# Substitutions in a nanobody against UPF0102 protein Pan54_37990

Target, UPF0102 protein Pan54_37990 from Planctomycetaceae: MDLLRWLKQHFHPRLTTGQRGENEAARYLKHRGFKILHRNYKNTFGEIDLIAQDGSQLVFIEVRTRSAEKQGHPAETIGLVKQRKISRTALGYLKYHNPAGLSARFDVVTILWNENAGIDKIDYFPNAFLVTE

Starting nanobody (VHH): EVQLVESGGGLVQPGGSLRLSCVGSGRTFSSYSVGWYRQAPGQEPEFLARIFDDGSIRYADSVKGRFTISRDLAKSTVYLQMDYLKPEDTAVYYCNAFRPFSSDDAWGQGTQVTVSS

Predicted starting complex, target first:
Amino acid sequence: MDLLRWLKQHFHPRLTTGQRGENEAARYLKHRGFKILHRNYKNTFGEIDLIAQDGSQLVFIEVRTRSAEKQGHPAETIGLVKQRKISRTALGYLKYHNPAGLSARFDVVTILWNENAGIDKIDYFPNAFLVTE
Amino acid sequence: EVQLVESGGGLVQPGGSLRLSCVGSGRTFSSYSVGWYRQAPGQEPEFLARIFDDGSIRYADSVKGRFTISRDLAKSTVYLQMDYLKPEDTAVYYCNAFRPFSSDDAWGQGTQVTVSS
């Protein structure tokens, strides 16, 4: 086994369903013209899966992955507690990372995952919820 | 395995128009979305427009109202109609074919568009 092949096997373990979903969501958004700014951003308030720029807007993206046997809910089923965490995390990001004062929005990408066939479907929900405090 | 060939570039005066073509080959071309990008010297590629397999369309704000993407499935061709061209539109234009959940991103070789008097 050559060194390059060993390195690829050693440093590219099987990704979790969530990691594959986030990678595919980012690729999907790039093809829609988004510029990905941050992945897995964390601060004291919580986490945001993807932060992107869509033209003149900042976009905070929640990526939801579900299995084929377990139907996911539409973006509107993100609970208020989680919406508040995402909103507070986003406000923290804006304080330090938005000197241009771009407007912002919250989007959801859902990934339907089939364990045998891989990712089956991707759905995109712009403006999935409003800032909640 | 999808291959793309762009054509239709050239020299045009400001305010003029060009139509770019992106001809695809391969058994599954109709299942791909096709987008147009451009790259000016010293800059990163810029997204312009994409037509998805369901026929929906997205434009970058910088070209909305001036550029129109369309497709002819029978000819396996996607077009970019560019109107009211400006010197700032000077770039190499590339088409891209993308299908979610595959590694088969395809890029054409590019076609030069030059807008100058």

The site centers on a target helix carrying E24, R27, Y28, H31 and R32, beside a loop and strand spanning I119 to I122. The nanobody's CDR2 and framework residue F47 meet the R32 end of the helix, while CDR3 covers the rest and reaches the strand. Numbering is sequential along each chain, not by an antibody scheme.

All structures and binding changes here come from computation, not measurement. Each mutant is built on and compared with the current lead, initially the starting nanobody.

## F98T

What happens when threonine replaces this CDR3 phenylalanine?

Prediction: The mutant underperforms in silico. F98 rests against target R27, Y28 and H31, whereas the mutant cannot be placed reliably. Threonine is probably too small to cover that helix face.

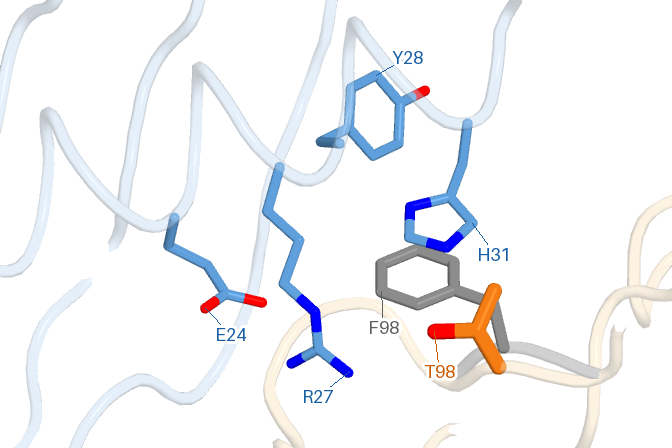
F98T overlaid on the lead's pose, with the old side chain gray, the new one orange and target E24, R27, Y28 and H31 blue. Throughout, dashed lines are the polar contacts of just the one model drawn; the text goes by what most predictions agree on, which may be fewer bonds.

## F101R

How does arginine fare at CDR3 position 101?

Prediction: Predicted binding is reduced. F101 contacts target E24 and I119 through I122, and its backbone hydrogen-bonds to E24. The mutant's pose is uncertain, but a charge may suit this partly nonpolar patch poorly.

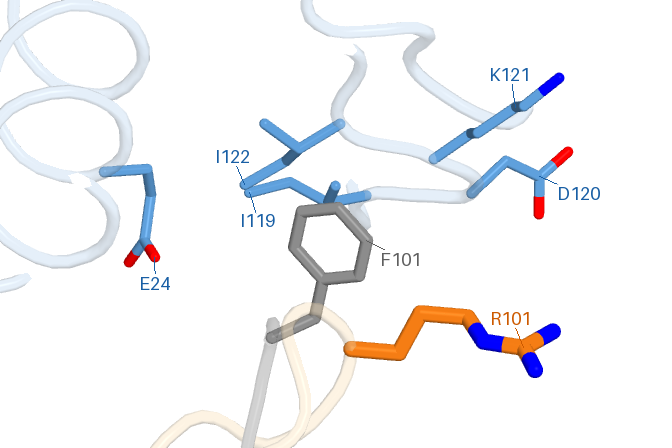
F101R beside target E24 and I119 through I122.

## F52Y+P100D+D105A

What follows from changing CDR2 and CDR3 together?

Prediction: The predicted effect is negative. In the lead, F52 touches target R32, P100 touches target I122, and D105 makes a salt bridge to target R27 and a hydrogen bond to H31. Alanine cannot make those bonds, and aspartate would put charge beside isoleucine. No dependable pose emerges, and no single substitution can be blamed.

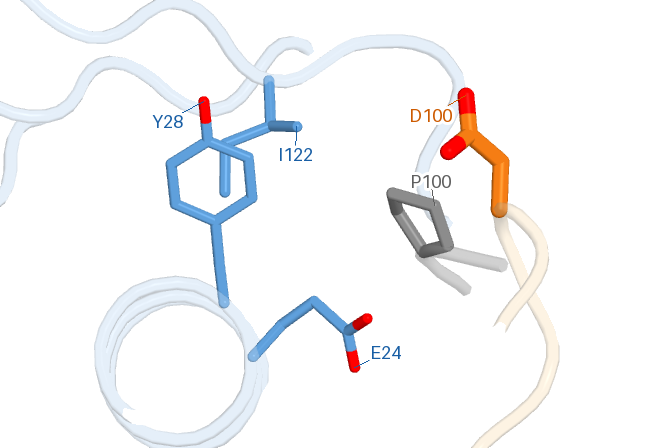
P100D overlaid on the lead's pose near target E24, Y28 and I122.

## N96V+F101D+D105E

How does CDR3 respond to valine, aspartate and glutamate?

Prediction: Predicted affinity is lower. N96 only grazes target H31, while F101 and D105 are well engaged. The mutant's placement is unclear. D101 might be repelled by target E24 and D120, though the other substitutions could also contribute.

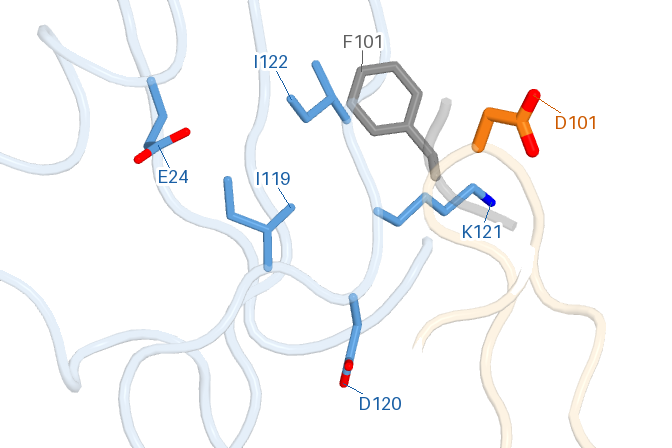
F101D beside target E24 and I119 through I122.

## F101K

What does lysine do in place of this ring?

Prediction: It is predicted to destabilize the complex. Lysine could in principle pair with target E24 or D120, both neighbors of F101, yet no reliable pose results. As with arginine, charge seems a poor exchange for the ring's contacts.

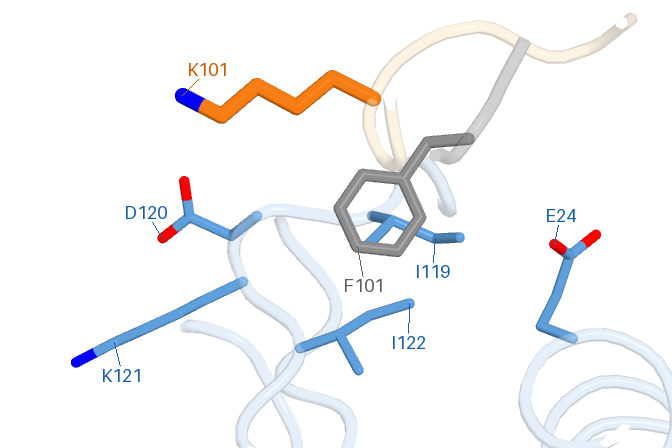
F101K beside target E24 and I119 through I122.

## R50I

What if this CDR2 arginine becomes isoleucine?

Prediction: Predicted binding is reduced, so the starting nanobody remains the lead. R50 lies against target H31 and hydrogen-bonds to its backbone. Isoleucine's shorter side chain cannot donate that bond, which may explain why the mutant finds no clear position.

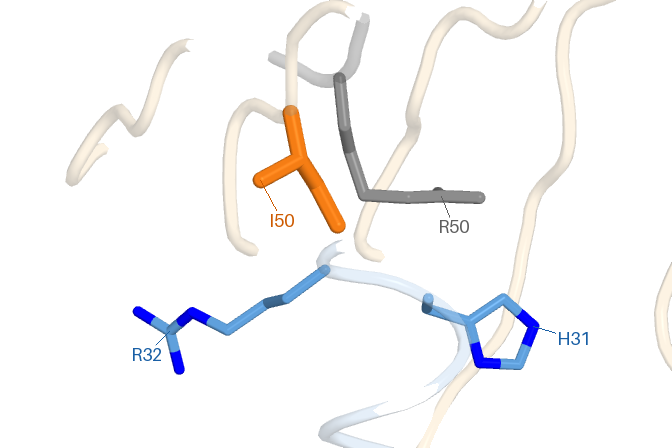
R50I beside target H31 and R32.

## I57T+R58P+R99K

What comes of replacing an isoleucine and two arginines?

Prediction: Predicted affinity is much higher, and all three substitutions are carried forward. In CDR2, R58 forms a salt bridge with target D54 and a hydrogen bond to the target R32 backbone, but also holds its positive charge near R32's. P58 gives up those bonds and simply rests against R32. Position 57 has no lasting target contact before or after, and CDR3 position 99 still only brushes target R27.

Elsewhere, binder F52 gains contact with target Y28, binder S56 gains a hydrogen bond to target R32, and binder F101 loses contact with target K121. Relief of charge repulsion is a plausible explanation, but R58P is not tested alone.

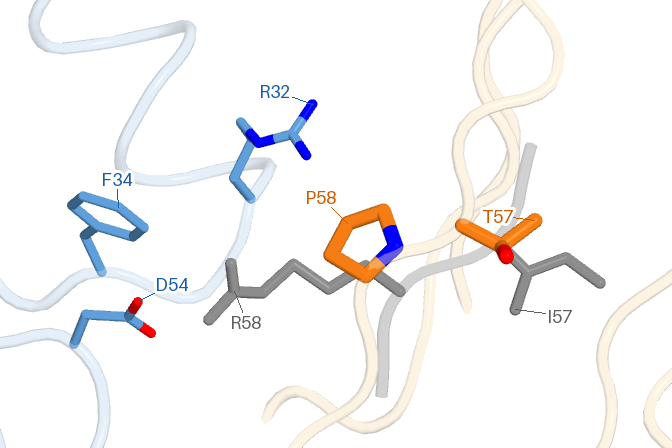
R58P and I57T with target R32, F34 and D54.

## S56Y+F98T

How does adding a ring in CDR2 combine with removing one in CDR3?

Prediction: The pair underperforms the current lead by a wide margin in silico. It replaces both the serine bonded to target R32 and the ring covering target R27, Y28 and H31, leaving the pose unresolved. F98T is already unfavorable alone, so tyrosine's share is unknown.

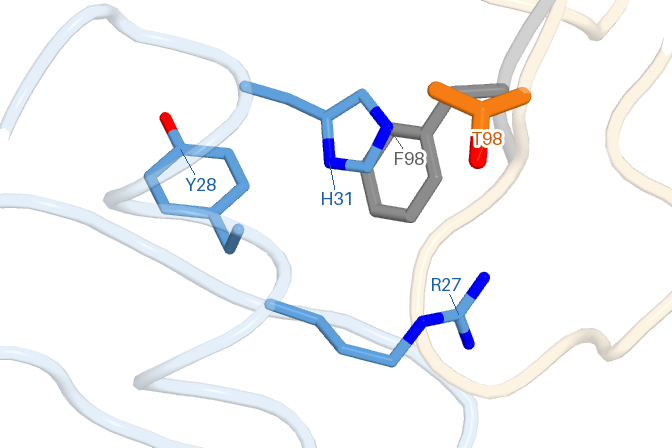
F98T overlaid on the lead's pose near target R27, Y28 and H31.

## S56T+F98I

What about threonine and isoleucine at the same positions?

Prediction: Predicted binding is greatly reduced. Threonine retains a hydroxyl and isoleucine stays nonpolar, yet no trustworthy pose appears. Their branched shapes may disturb the hydrogen bond to target R32, the fit against the helix, or both.

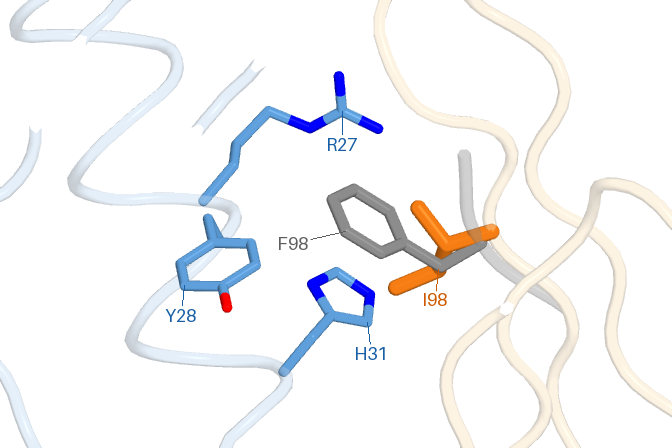
F98I overlaid on the lead's pose near target R27, Y28 and H31.

## P100K+S102W+D105Y

What do larger side chains do in CDR3?

Prediction: The predicted effect is strongly negative. In the lead, P100 contacts target I122, the S102 backbone bonds to target R27, and D105 engages target R27 and H31. The mutant cannot be positioned with confidence. Crowding, loss of the acid and a looser loop are all possible causes.

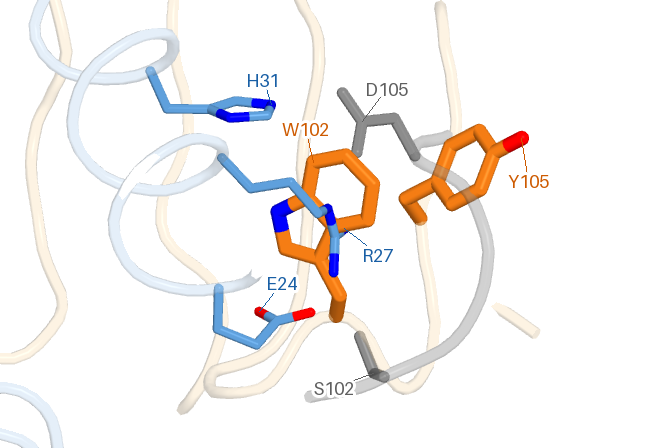
S102W and D105Y overlaid on the lead's pose near target E24, R27 and H31.

## S103P

How does proline fare at CDR3 position 103?

Prediction: The mutant outperforms the current lead in silico and replaces it. Serine and proline both only skim target R27, so the contacts do not explain the gain. Proline restricts the backbone and may hold the loop in a suitable shape.

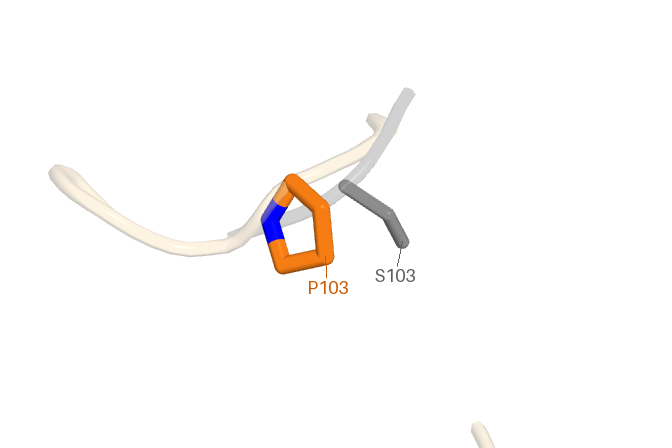
S103P, with no target residue near enough to draw.

## R50D+F52D+S56Y

What happens with two aspartates and a tyrosine in CDR2?

Prediction: The combination is predicted to destabilize the complex severely. In the lead, R50 hydrogen-bonds to target H31, F52 lies against target Y28 and R32, and binder S56 bonds to that arginine. The mutant has no credible pose. Although this helix is rich in basic residues, short acids apparently cannot make up for the combined changes in reach and shape.

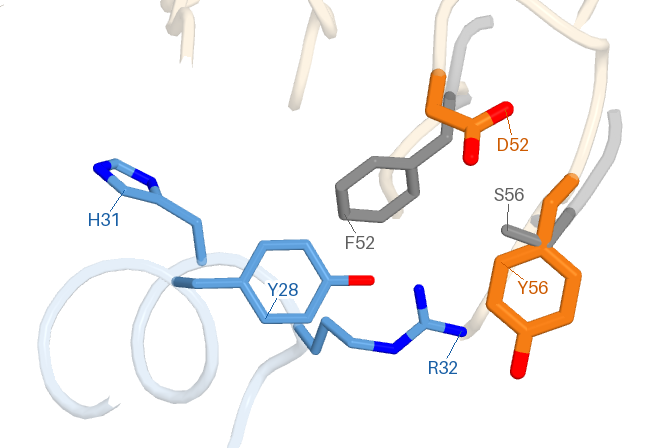
F52D and S56Y overlaid on the lead's pose near target Y28, H31 and R32.

## D105E

Does the length of this CDR3 acid matter?

Prediction: Predicted affinity is lower with glutamate. Both acids form a salt bridge with target R27 and a hydrogen bond with H31, so the contacts leave the difference unexplained. The longer, more flexible side chain may cost more to hold in place.

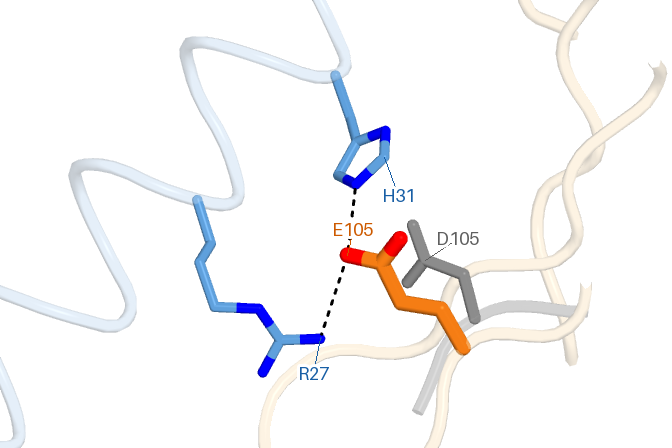
D105E beside target R27 and H31.

## F98W+F101Q

What if the CDR3 phenylalanines become tryptophan and glutamine?

Prediction: Predicted binding is improved, and both substitutions join the lead. W98 covers target R27, Y28 and H31, as F98 does. In the preceding lead, F101 contacts target E24, I111 and D120 through I122, with a backbone bond to E24. Q101 instead hydrogen-bonds to the target D120 backbone. Binder P100 gains contact with target I119, while D105 loses its salt bridge to target R27.

A broader ring may cover the helix better, and a neutral amide may suit the strand where charged groups do not. The two contributions cannot be separated.

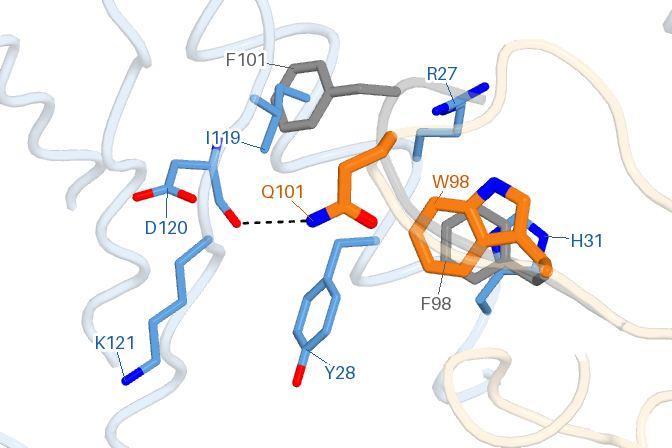
F101Q and F98W, with the old binder overlaid on the new pose, near target R27, Y28, H31 and I119 through K121.

## R50A+W98Q

How do alanine in CDR2 and glutamine in CDR3 fare together?

Prediction: Predicted affinity is far lower. R50 and W98 both lean on target H31, and without them the pose is indeterminate. Losing the bond to the target backbone and the aromatic surface probably matters, in line with the single substitutions at these positions.

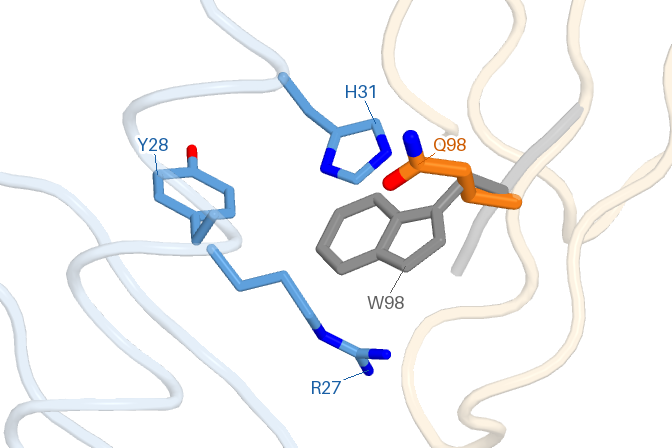
W98Q overlaid on the lead's pose near target R27, Y28 and H31.

## S56V+S102A+D105E

What results from removing two hydroxyls and lengthening an acid?

Prediction: The mutant underperforms in silico, and the lead stands. Binder V56 loses serine's hydrogen bond to target R32 and hardly reaches it. A102 keeps the backbone bond to target R27, and E105 keeps the bond to target H31. The missing bond may contribute, but D105E is also unfavorable alone.

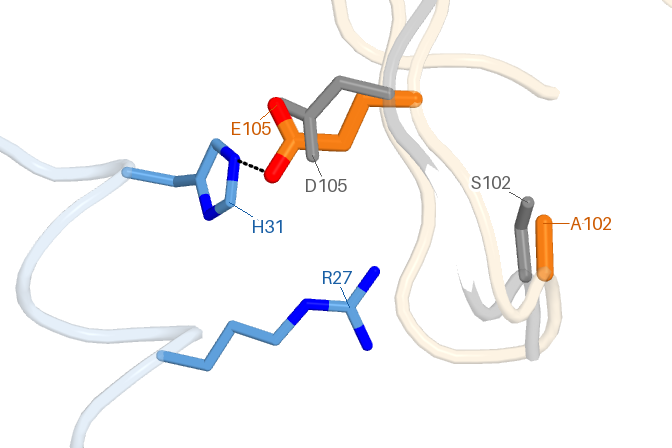
D105E and S102A beside target R27 and H31.

## I57T+R58P+F98W+R99K+F101Q+S103P

The best design overall, with predicted binding far better than the start, is: EVQLVESGGGLVQPGGSLRLSCVGSGRTFSSYSVGWYRQAPGQEPEFLARIFDDGSTPYADSVKGRFTISRDLAKSTVYLQMDYLKPEDTAVYYCNAWKPQSPDDAWGQGTQVTVSS

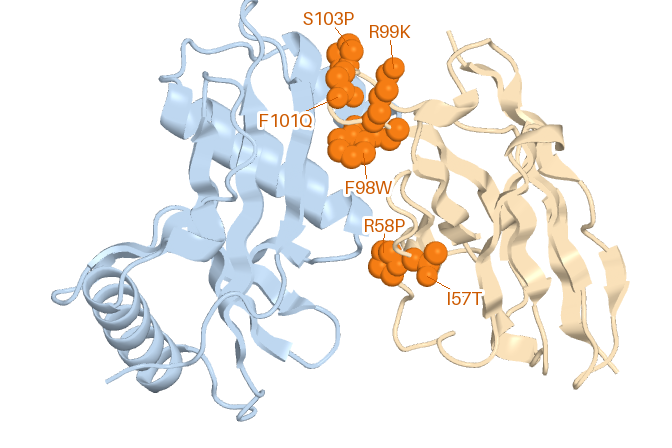
The final complex, with the target pale blue, the binder pale orange and side chains that differ from the start as orange spheres.

## What the target wants from a binder

Along the target helix, the predictions favor a large aromatic residue at binder position 98 over R27, Y28 and H31. They also favor binder R50 and D105 as hydrogen-bond partners for target H31, with aspartate preferred to glutamate. Around target R32, the favored binder residues are uncharged: aromatic F47 and F52, a small hydroxyl at 56 and proline at 58.

By the target strand, the best model sets binder P100 against the isoleucines and uses neutral Q101, introduced alongside W98, to bond to the backbone. Proline is also favored at binder position 103, despite little contact.

The predictions argue against small or nonaromatic residues at 98, charge at 101 and loss of R50. More tentatively, because the evidence comes from combined substitutions, they disfavor positive charge beside target R32 and branched or bulky residues at binder position 56.